Reading the interface between an antibody Fv and an EthD domain protein

The starting design is an antibody Fv that rests against a mostly helical surface of its target, an EthD domain-containing protein from Pleosporales. Every structure and outcome here is computed, and none comes from a binding experiment.

Target sequence: MGELSSLPCIRVQLCLKKKDEVTDDFFHNYWKGNHVNLALENKNFVDCVIRYNQFHTSPRFKQAAGDFKIPVLEYDRIAEVWVKDIESWQSVVTDPTFVKAIAKDEDNFIKAPIHIMLGYDNTVICEAFNES

Starting design: VH: DVQLQESGPSLVKPSQTLSLTCSVTGDLRYAKNLSWIRKFPGNRLEYMGYVNFSGSTNYNPSLKSRISITRDTSKNQYYLDLNSVTTEDTATYYCANLFFGYWGQGTLVTVSA VL: DIVLTQSPATLSVTPGNSVSLSCRASQSVDDDLHWYQQKSHESPRLLIKYEDILESGIPSRFRGRGRGTRFRLSINSVETEDFGMYFCQQKTRNSVTFGGGTKLEIK

Predicted structure:
Amino acid sequence: MGELSSLPCIRVQLCLKKKDEVTDDFFHNYWKGNHVNLALENKNFVDCVIRYNQFHTSPRFKQAAGDFKIPVLEYDRIAEVWVKDIESWQSVVTDPTFVKAIAKDEDNFIKAPIHIMLGYDNTVICEAFNES
Amino acid sequence: DVQLQESGPSLVKPSQTLSLTCSVTGDLRYAKNLSWIRKFPGNRLEYMGYVNFSGSTNYNPSLKSRISITRDTSKNQYYLDLNSVTTEDTATYYCANLFFGYWGQGTLVTVSA
Amino acid sequence: DIVLTQSPATLSVTPGNSVSLSCRASQSVDDDLHWYQQKSHESPRLLIKYEDILESGIPSRFRGRGRGTRFRLSINSVETEDFGMYFCQQKTRNSVTFGGGTKLEIK
């Protein structure tokens, strides 16, 4: 724990599959809107999470990824959060408001189980791109 | 702590567009989802809609044809546009982050000829 | 649309006594029911989230209970600063609505 807490930050990847009865368009819009708002409205989440990213894929992107001749992951989305340490993330996921809102809402569109990876980043290239 | 402050006209004529600005200062982590709420004479509250940091919006169905909620992240400002107002739109308008409990002071807008 | 009906509309109480305010939803909102206080000339103040979670800085004399369609806000030993309007609010998927309010006033 001490050695992990000395790292600059921890990246949490939560790998998601949509429920069979849910369309890809519904998942896409629900996750970007209704579901993410539960995180943005959670004080402990906002206090502990340094960066939150939603990685979206689709059948189009999965098909294109297949052309690279490397096995394609079978997840539909990846939620990524950066936190100071593992204790910070533990405090978020055990918070009653997180459980009552965010974790409960997963049952509306996400197929259990959710898979997790923990790690840290080593940024090698960091070029900004224009957004407008 | 985050501070929210509404600004805009206090009087608007019927059929015009009501335009309000919410200025945000302080800890911007608590302002990534911002809602507009109005309070009518008689103390009835009505949720109008939100915009979040990703640009997602959701509007009260009763207002959906007339409302637009937008943001400018470089200015830390949020905007409410309500088209084709009538005297029934007379209310105190609040911007708020509902779940963090941060509300602006409110601004009374009267719609009158 | 989910309609929230609060009762009574007005509740008169002597400080020191306890009260209970009702909020009923036209459809189940599970535990996505929240309580606000608004005193005269002030903005609304969040008291309770998700049915029973007390907001930071709110006195422990406030308590929420309920689930589904029936909810109550209790105030044990009402203090003079508690008088004002109380609203329930629900947020389910794409719907956010407020109740009509209960006015808590001195008897």

HC and LC mark the binder's heavy and light chains, numbered sequentially along each chain rather than by an antibody scheme.

The HC loops cover the target from N37 to D47. HC R29 and Y30 meet target V46 and D47, HC Y50 and N52 hydrogen-bond to target N37, and HC F99 and F100 lie against target E41. LC K91 pairs with that same glutamate, while a cluster of LC aspartates faces target K100 and K104. Each mutant is compared with the current lead, the best design so far.

How does HC F99M compare with the starting design? It is predicted to bind better, and it becomes the current lead. In CDR-H3, methionine lies against target E41 just as phenylalanine did, while HC N33 stops packing there. A flexible chain may fit beside the glutamate more easily than a rigid ring, though the contacts alone do not explain the gain.

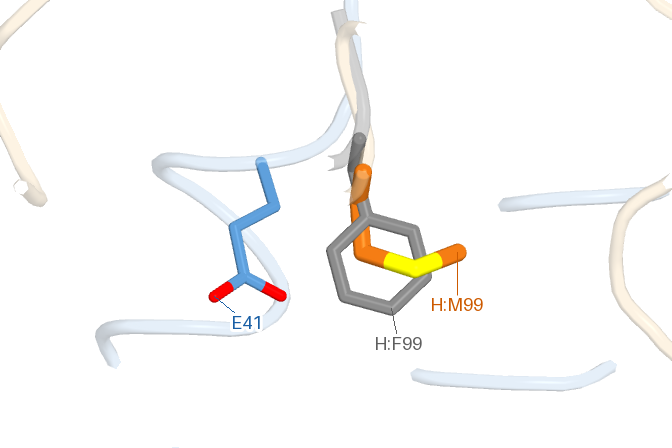
HC F99M beside target E41, with the old side chain in gray, the new one in orange and target residues in blue. The close-ups each come from a single predicted structure, whose polar contacts are dashed; the discussion ignores those that don't recur across predictions.

Is HC Y30L likely to harm binding? Yes, harm is predicted. The CDR-H1 tyrosine hydrogen-bonds to target K43 and D47 and packs against V46 and D47, whereas leucine only rests on K43. CDR-H3 also trades some contacts for others. The missing hydrogen bonds are a plausible cause, since leucine has no polar group.

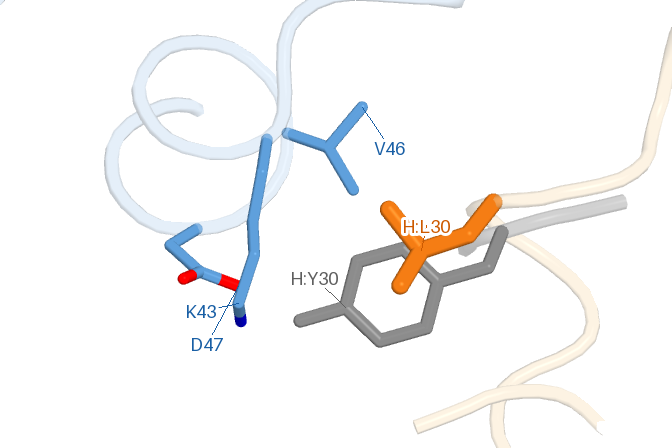
HC Y30L with target K43, V46 and D47.

Does the binder hold the target better with LC K91R? No, predicted binding is about the same. The CDR-L3 lysine forms a salt bridge with target E41, but arginine finds no stable partner, and LC D32 loses its bridge to target K104. These pairs may contribute little, as is common for charges exposed to water.

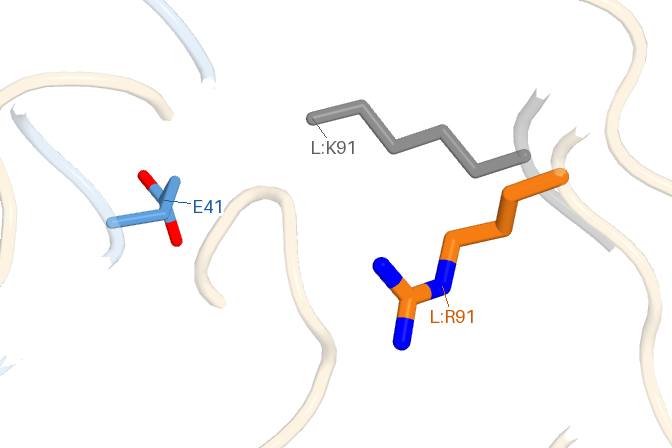
LC K91R near target E41.

Is the HC N97G mutant a weaker or stronger partner? Neither, according to the prediction. The CDR-H3 asparagine only grazes target L40 and E41, and glycine makes no lasting contact. HC F100 gives up some packing while HC L98 and LC K49 gain some, so the changes may cancel.

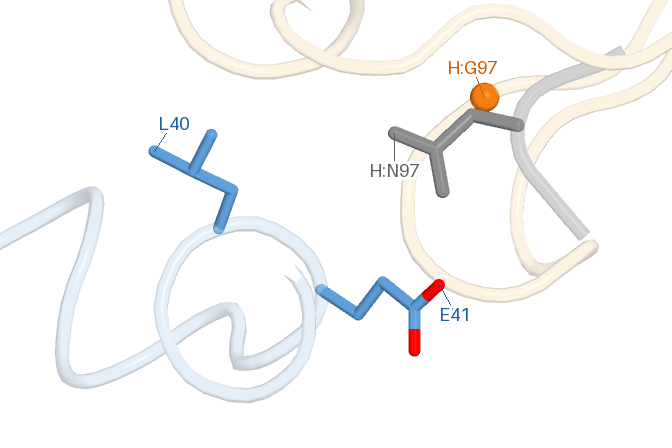
HC N97G near target L40 and E41.

Does HC Y30S help or harm binding? It is expected to harm it. Serine hardly reaches target K43, so the tyrosine's hydrogen bonds and packing disappear, and HC F100 loses contact with target L40. A hydroxyl alone seems insufficient without the ring that carries it to the target.

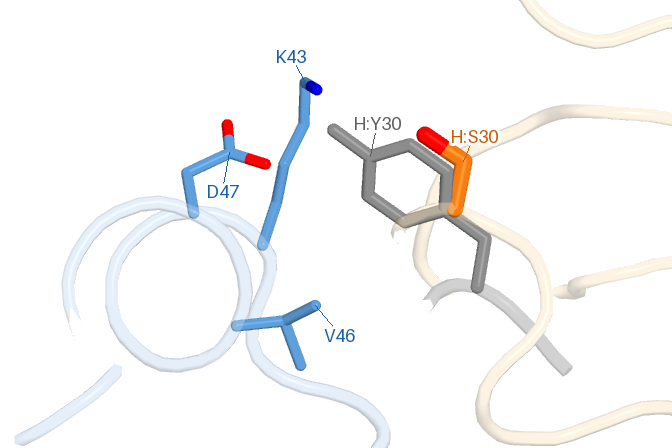
HC Y30S with target K43, V46 and D47.

Is complex formation favored or disfavored by HC S54G? Neither, in the model. The CDR-H2 serine hydrogen-bonds to the backbone of target K32, and glycine keeps no steady contact. That bond apparently adds little, perhaps because water can replace it.

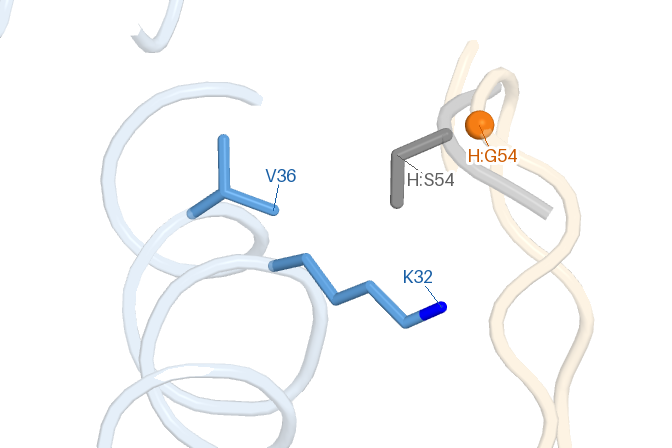
HC S54G near target K32 and V36.

How does HC R29N compare with the current lead? It is predicted to bind less well. The CDR-H1 arginine packs against target V46 and hydrogen-bonds to the backbone of V46 and D47. Asparagine keeps only the packing. Arginine's reach and positive charge likely suit these backbone oxygens and the nearby acid better than a short, neutral amide.

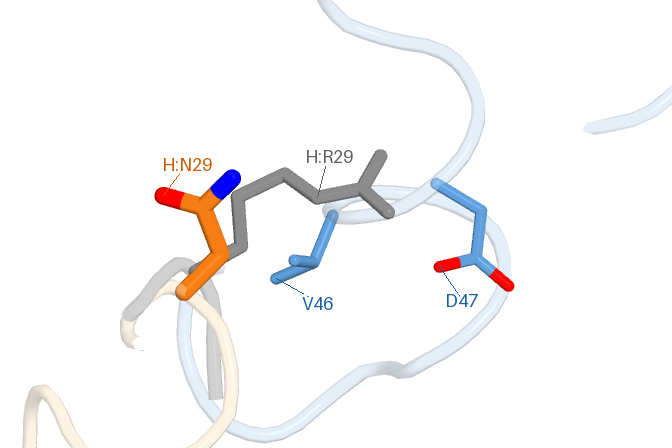
HC R29N with target V46 and D47.

Is HC F100R likely to be harmful? No, it is predicted to be neutral. The CDR-H3 phenylalanine spreads over target L40, E41, N42, K43 and V46, while arginine packs only against E41 and K43. Elsewhere, HC Y50 gains hydrogen bonds to target N34 and HC R29 loses its packing on target V46. The ring's broad coverage seems dispensable.

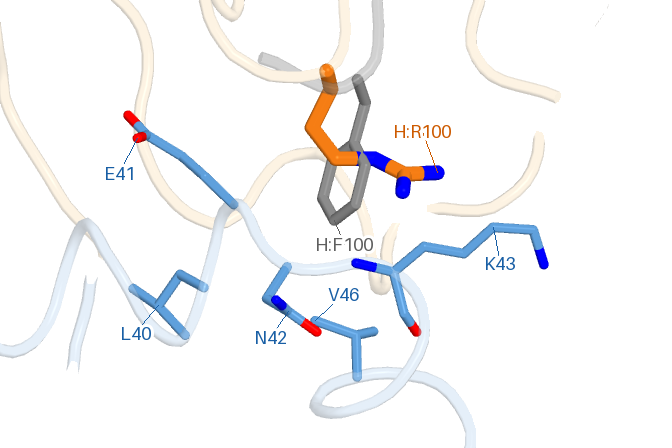
HC F100R with target L40, E41, N42, K43 and V46.

Does the binder hold the target better with HC F100L? Yes, binding is predicted to improve, and this mutant becomes the current lead, carrying HC F99M as well. Leucine keeps the packing against target E41, N42 and K43 but gives up L40 and V46. Since it touches less, the gain may come from an easier fit for a compact, nonpolar side chain.

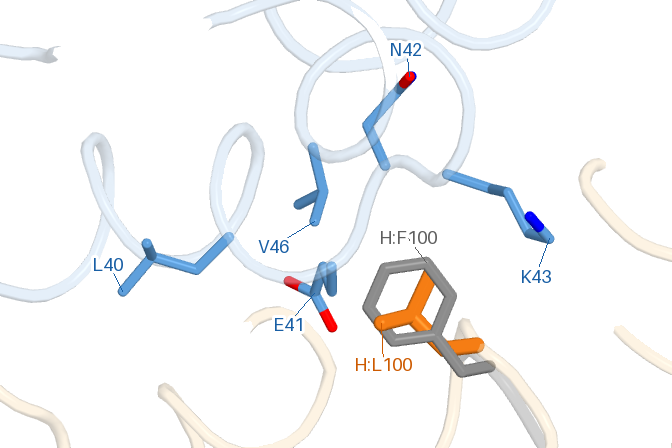
HC F100L with target L40, E41, N42, K43 and V46.

Does LC K91R make this new lead a weaker or stronger partner? Neither, by prediction. This time arginine preserves the lysine's salt bridge with target E41, though LC D32 again loses its bridge to target K104. The substitution is thus neutral whether or not the E41 pairing survives.

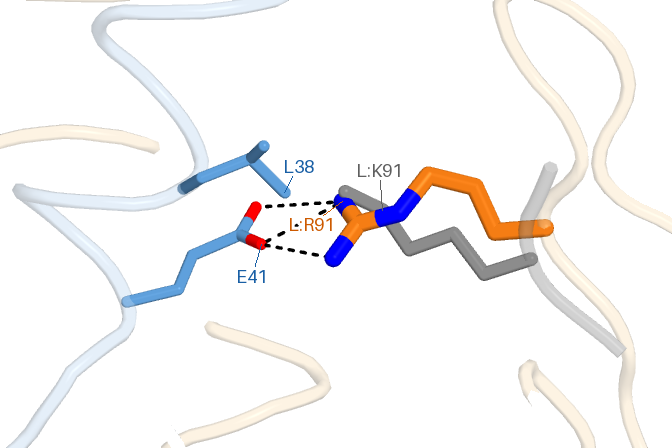
LC K91R with target L38 and E41.

Does HC Y50H help or harm binding? The model says it harms. The CDR-H2 tyrosine both hydrogen-bonds to target N37 and packs against it. Histidine keeps the bond but not the packing, and new packing by HC N52 does not rescue it. The larger ring's cover of N37 probably matters.

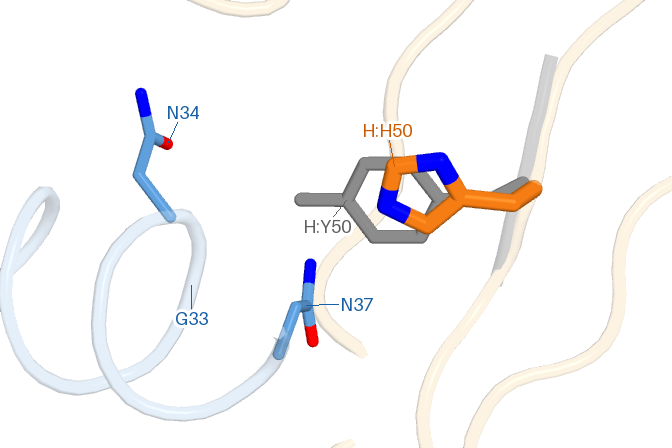
HC Y50H with target G33, N34 and N37.

Is complex formation favored or disfavored by HC L100M? It is computed to be about unaffected, so leucine stays. Methionine keeps leucine's contacts with target E41, N42 and K43 and extends to V46. As with phenylalanine, reaching V46 from this position brings no evident advantage.

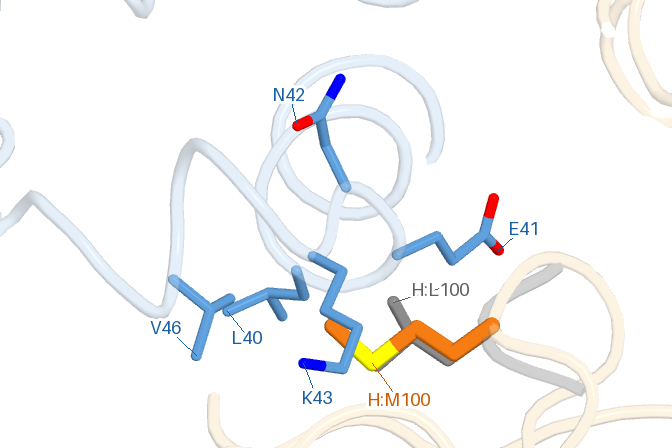
HC L100M with target L40, E41, N42, K43 and V46.

How does HC Y30L fare against the current lead, now that position 100 is leucine? Its predicted binding is weaker. The new side chain packs against target V46 but loses the tyrosine's hydrogen bonds to K43 and D47. HC D27 also comes close to target D47, where like charges may repel. Every replacement of this tyrosine loses those bonds, which suggests they are important.

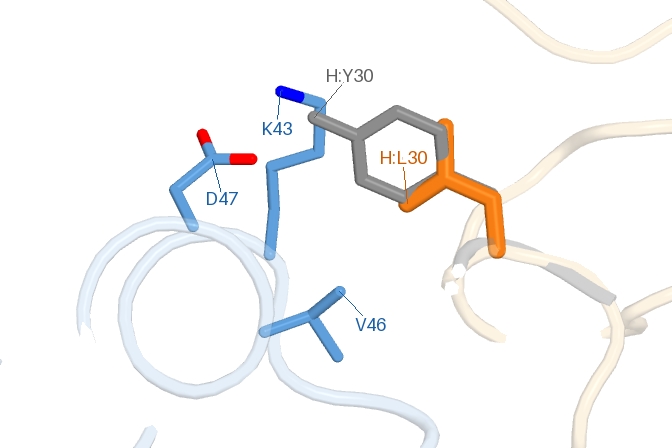
HC Y30L with target K43, V46 and D47.

Is LC R93T likely to harm binding? No, the predicted effect is neutral. In the current lead, this CDR-L3 arginine only brushes target Y30, N34 and N108. Threonine packs against target Y30 and hydrogen-bonds to N34 through its own backbone. The contacts do not reveal why this closer approach earns nothing.

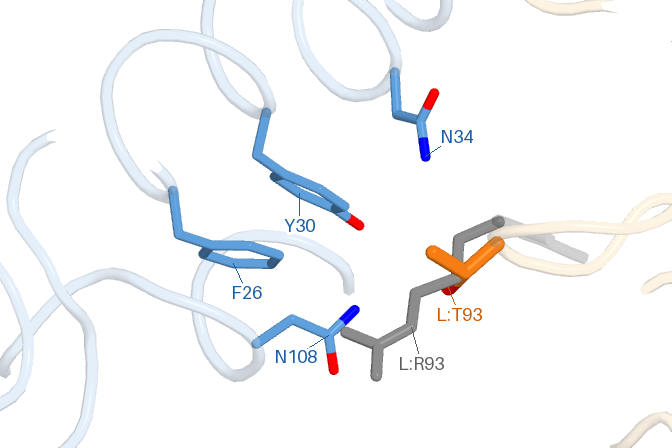
LC R93T with target F26, Y30, N34 and N108.

Does the binder hold the target better with HC S54L? Yes, stronger binding is predicted, and the substitution joins HC F99M and F100L in the current lead. Serine touches target K32 and hydrogen-bonds to its backbone, whereas leucine packs against both K32 and V36. LC E51 also gains a salt bridge with target K100. Glycine suggested that the hydrogen bond is expendable, and leucine plausibly adds nonpolar contact with the valine and the lysine's carbon chain.

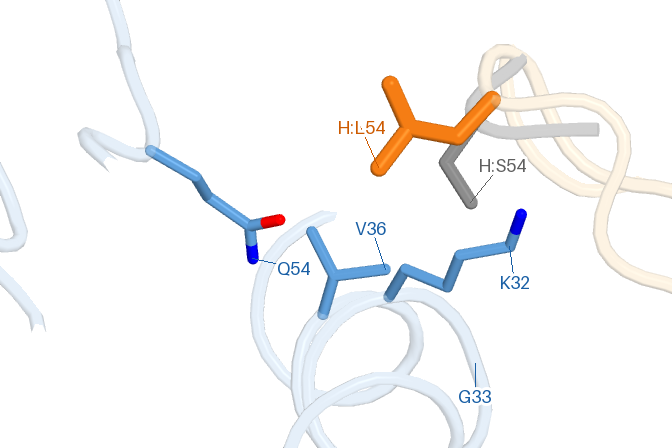
HC S54L with target K32, G33, V36 and Q54.

Is the HC L100P mutant a weaker or stronger partner? Apparently neither, in the model. Proline keeps leucine's packing against target E41 and K43 but drops N42, and HC L54 loses touch with target V36. Position 100 seems to accept varied nonpolar shapes, and the V36 contact may not be the whole reason for the gain at position 54.

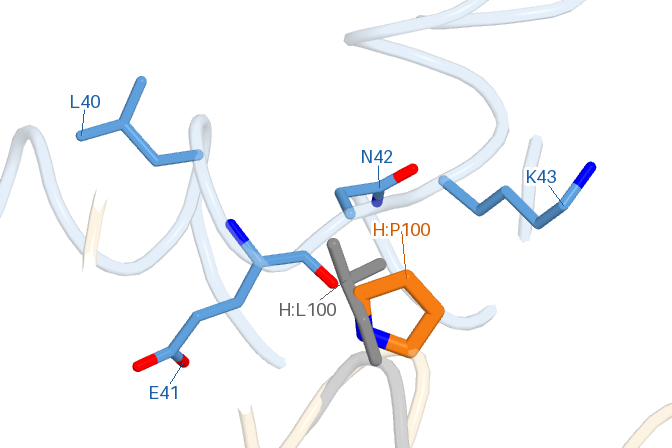
HC L100P with target L40, E41, N42 and K43.

Does LC D31E help or harm binding? Neither is predicted. In CDR-L1, glutamate keeps aspartate's salt bridges with target K100 and K104 and adds packing against K100. These flexible lysines can probably accommodate an acid of either length.

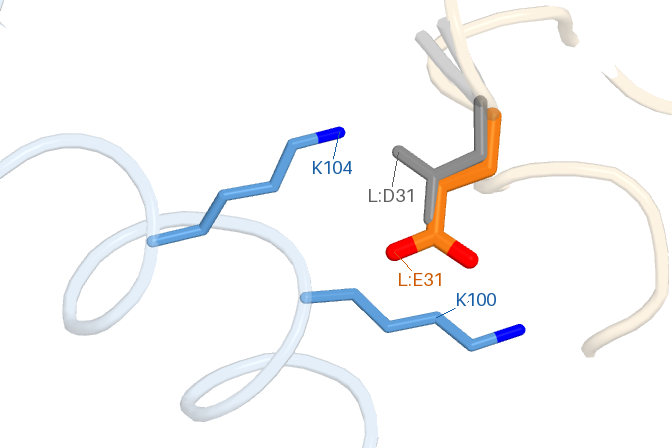
LC D31E with target K100 and K104.

The best design overall carries HC S54L, F99M and F100L, with the LC unchanged. It is predicted to bind far better than the starting design, and its interface is modelled with confidence.

Final design: VH: DVQLQESGPSLVKPSQTLSLTCSVTGDLRYAKNLSWIRKFPGNRLEYMGYVNFLGSTNYNPSLKSRISITRDTSKNQYYLDLNSVTTEDTATYYCANLMLGYWGQGTLVTVSA VL: DIVLTQSPATLSVTPGNSVSLSCRASQSVDDDLHWYQQKSHESPRLLIKYEDILESGIPSRFRGRGRGTRFRLSINSVETEDFGMYFCQQKTRNSVTFGGGTKLEIK

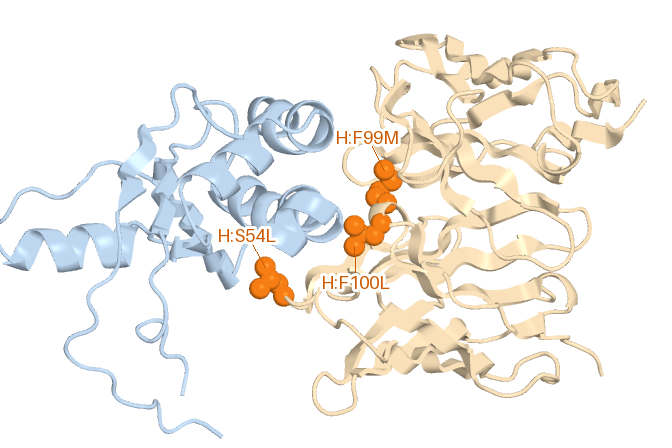
The whole final complex, with the target in pale blue, the binder in pale orange and the side chains that differ from the start as orange spheres.

For this target, the predictions favor long polar side chains that combine packing with hydrogen bonds: HC R29 at target V46 and D47, HC Y30 at target K43 and D47, and HC Y50 at target N37. Avoid shortening these, since every such substitution tried weakens predicted binding.

They also favor nonpolar, nonaromatic side chains at HC 99 and 100, around target E41. Methionine suits 99, while leucine, methionine and proline do about equally well at 100, where arginine offers no gain over phenylalanine. At HC 54, facing target K32 and V36, leucine is preferred to serine or glycine.

On the LC, acidic residues complement target K100 and K104, although removing their charge is untested. The substitutions at LC 31, 91 and 93 and at HC 97 make little predicted difference. Throughout, the predictions favor a side chain that suits its patch of the target over one that simply touches more of it.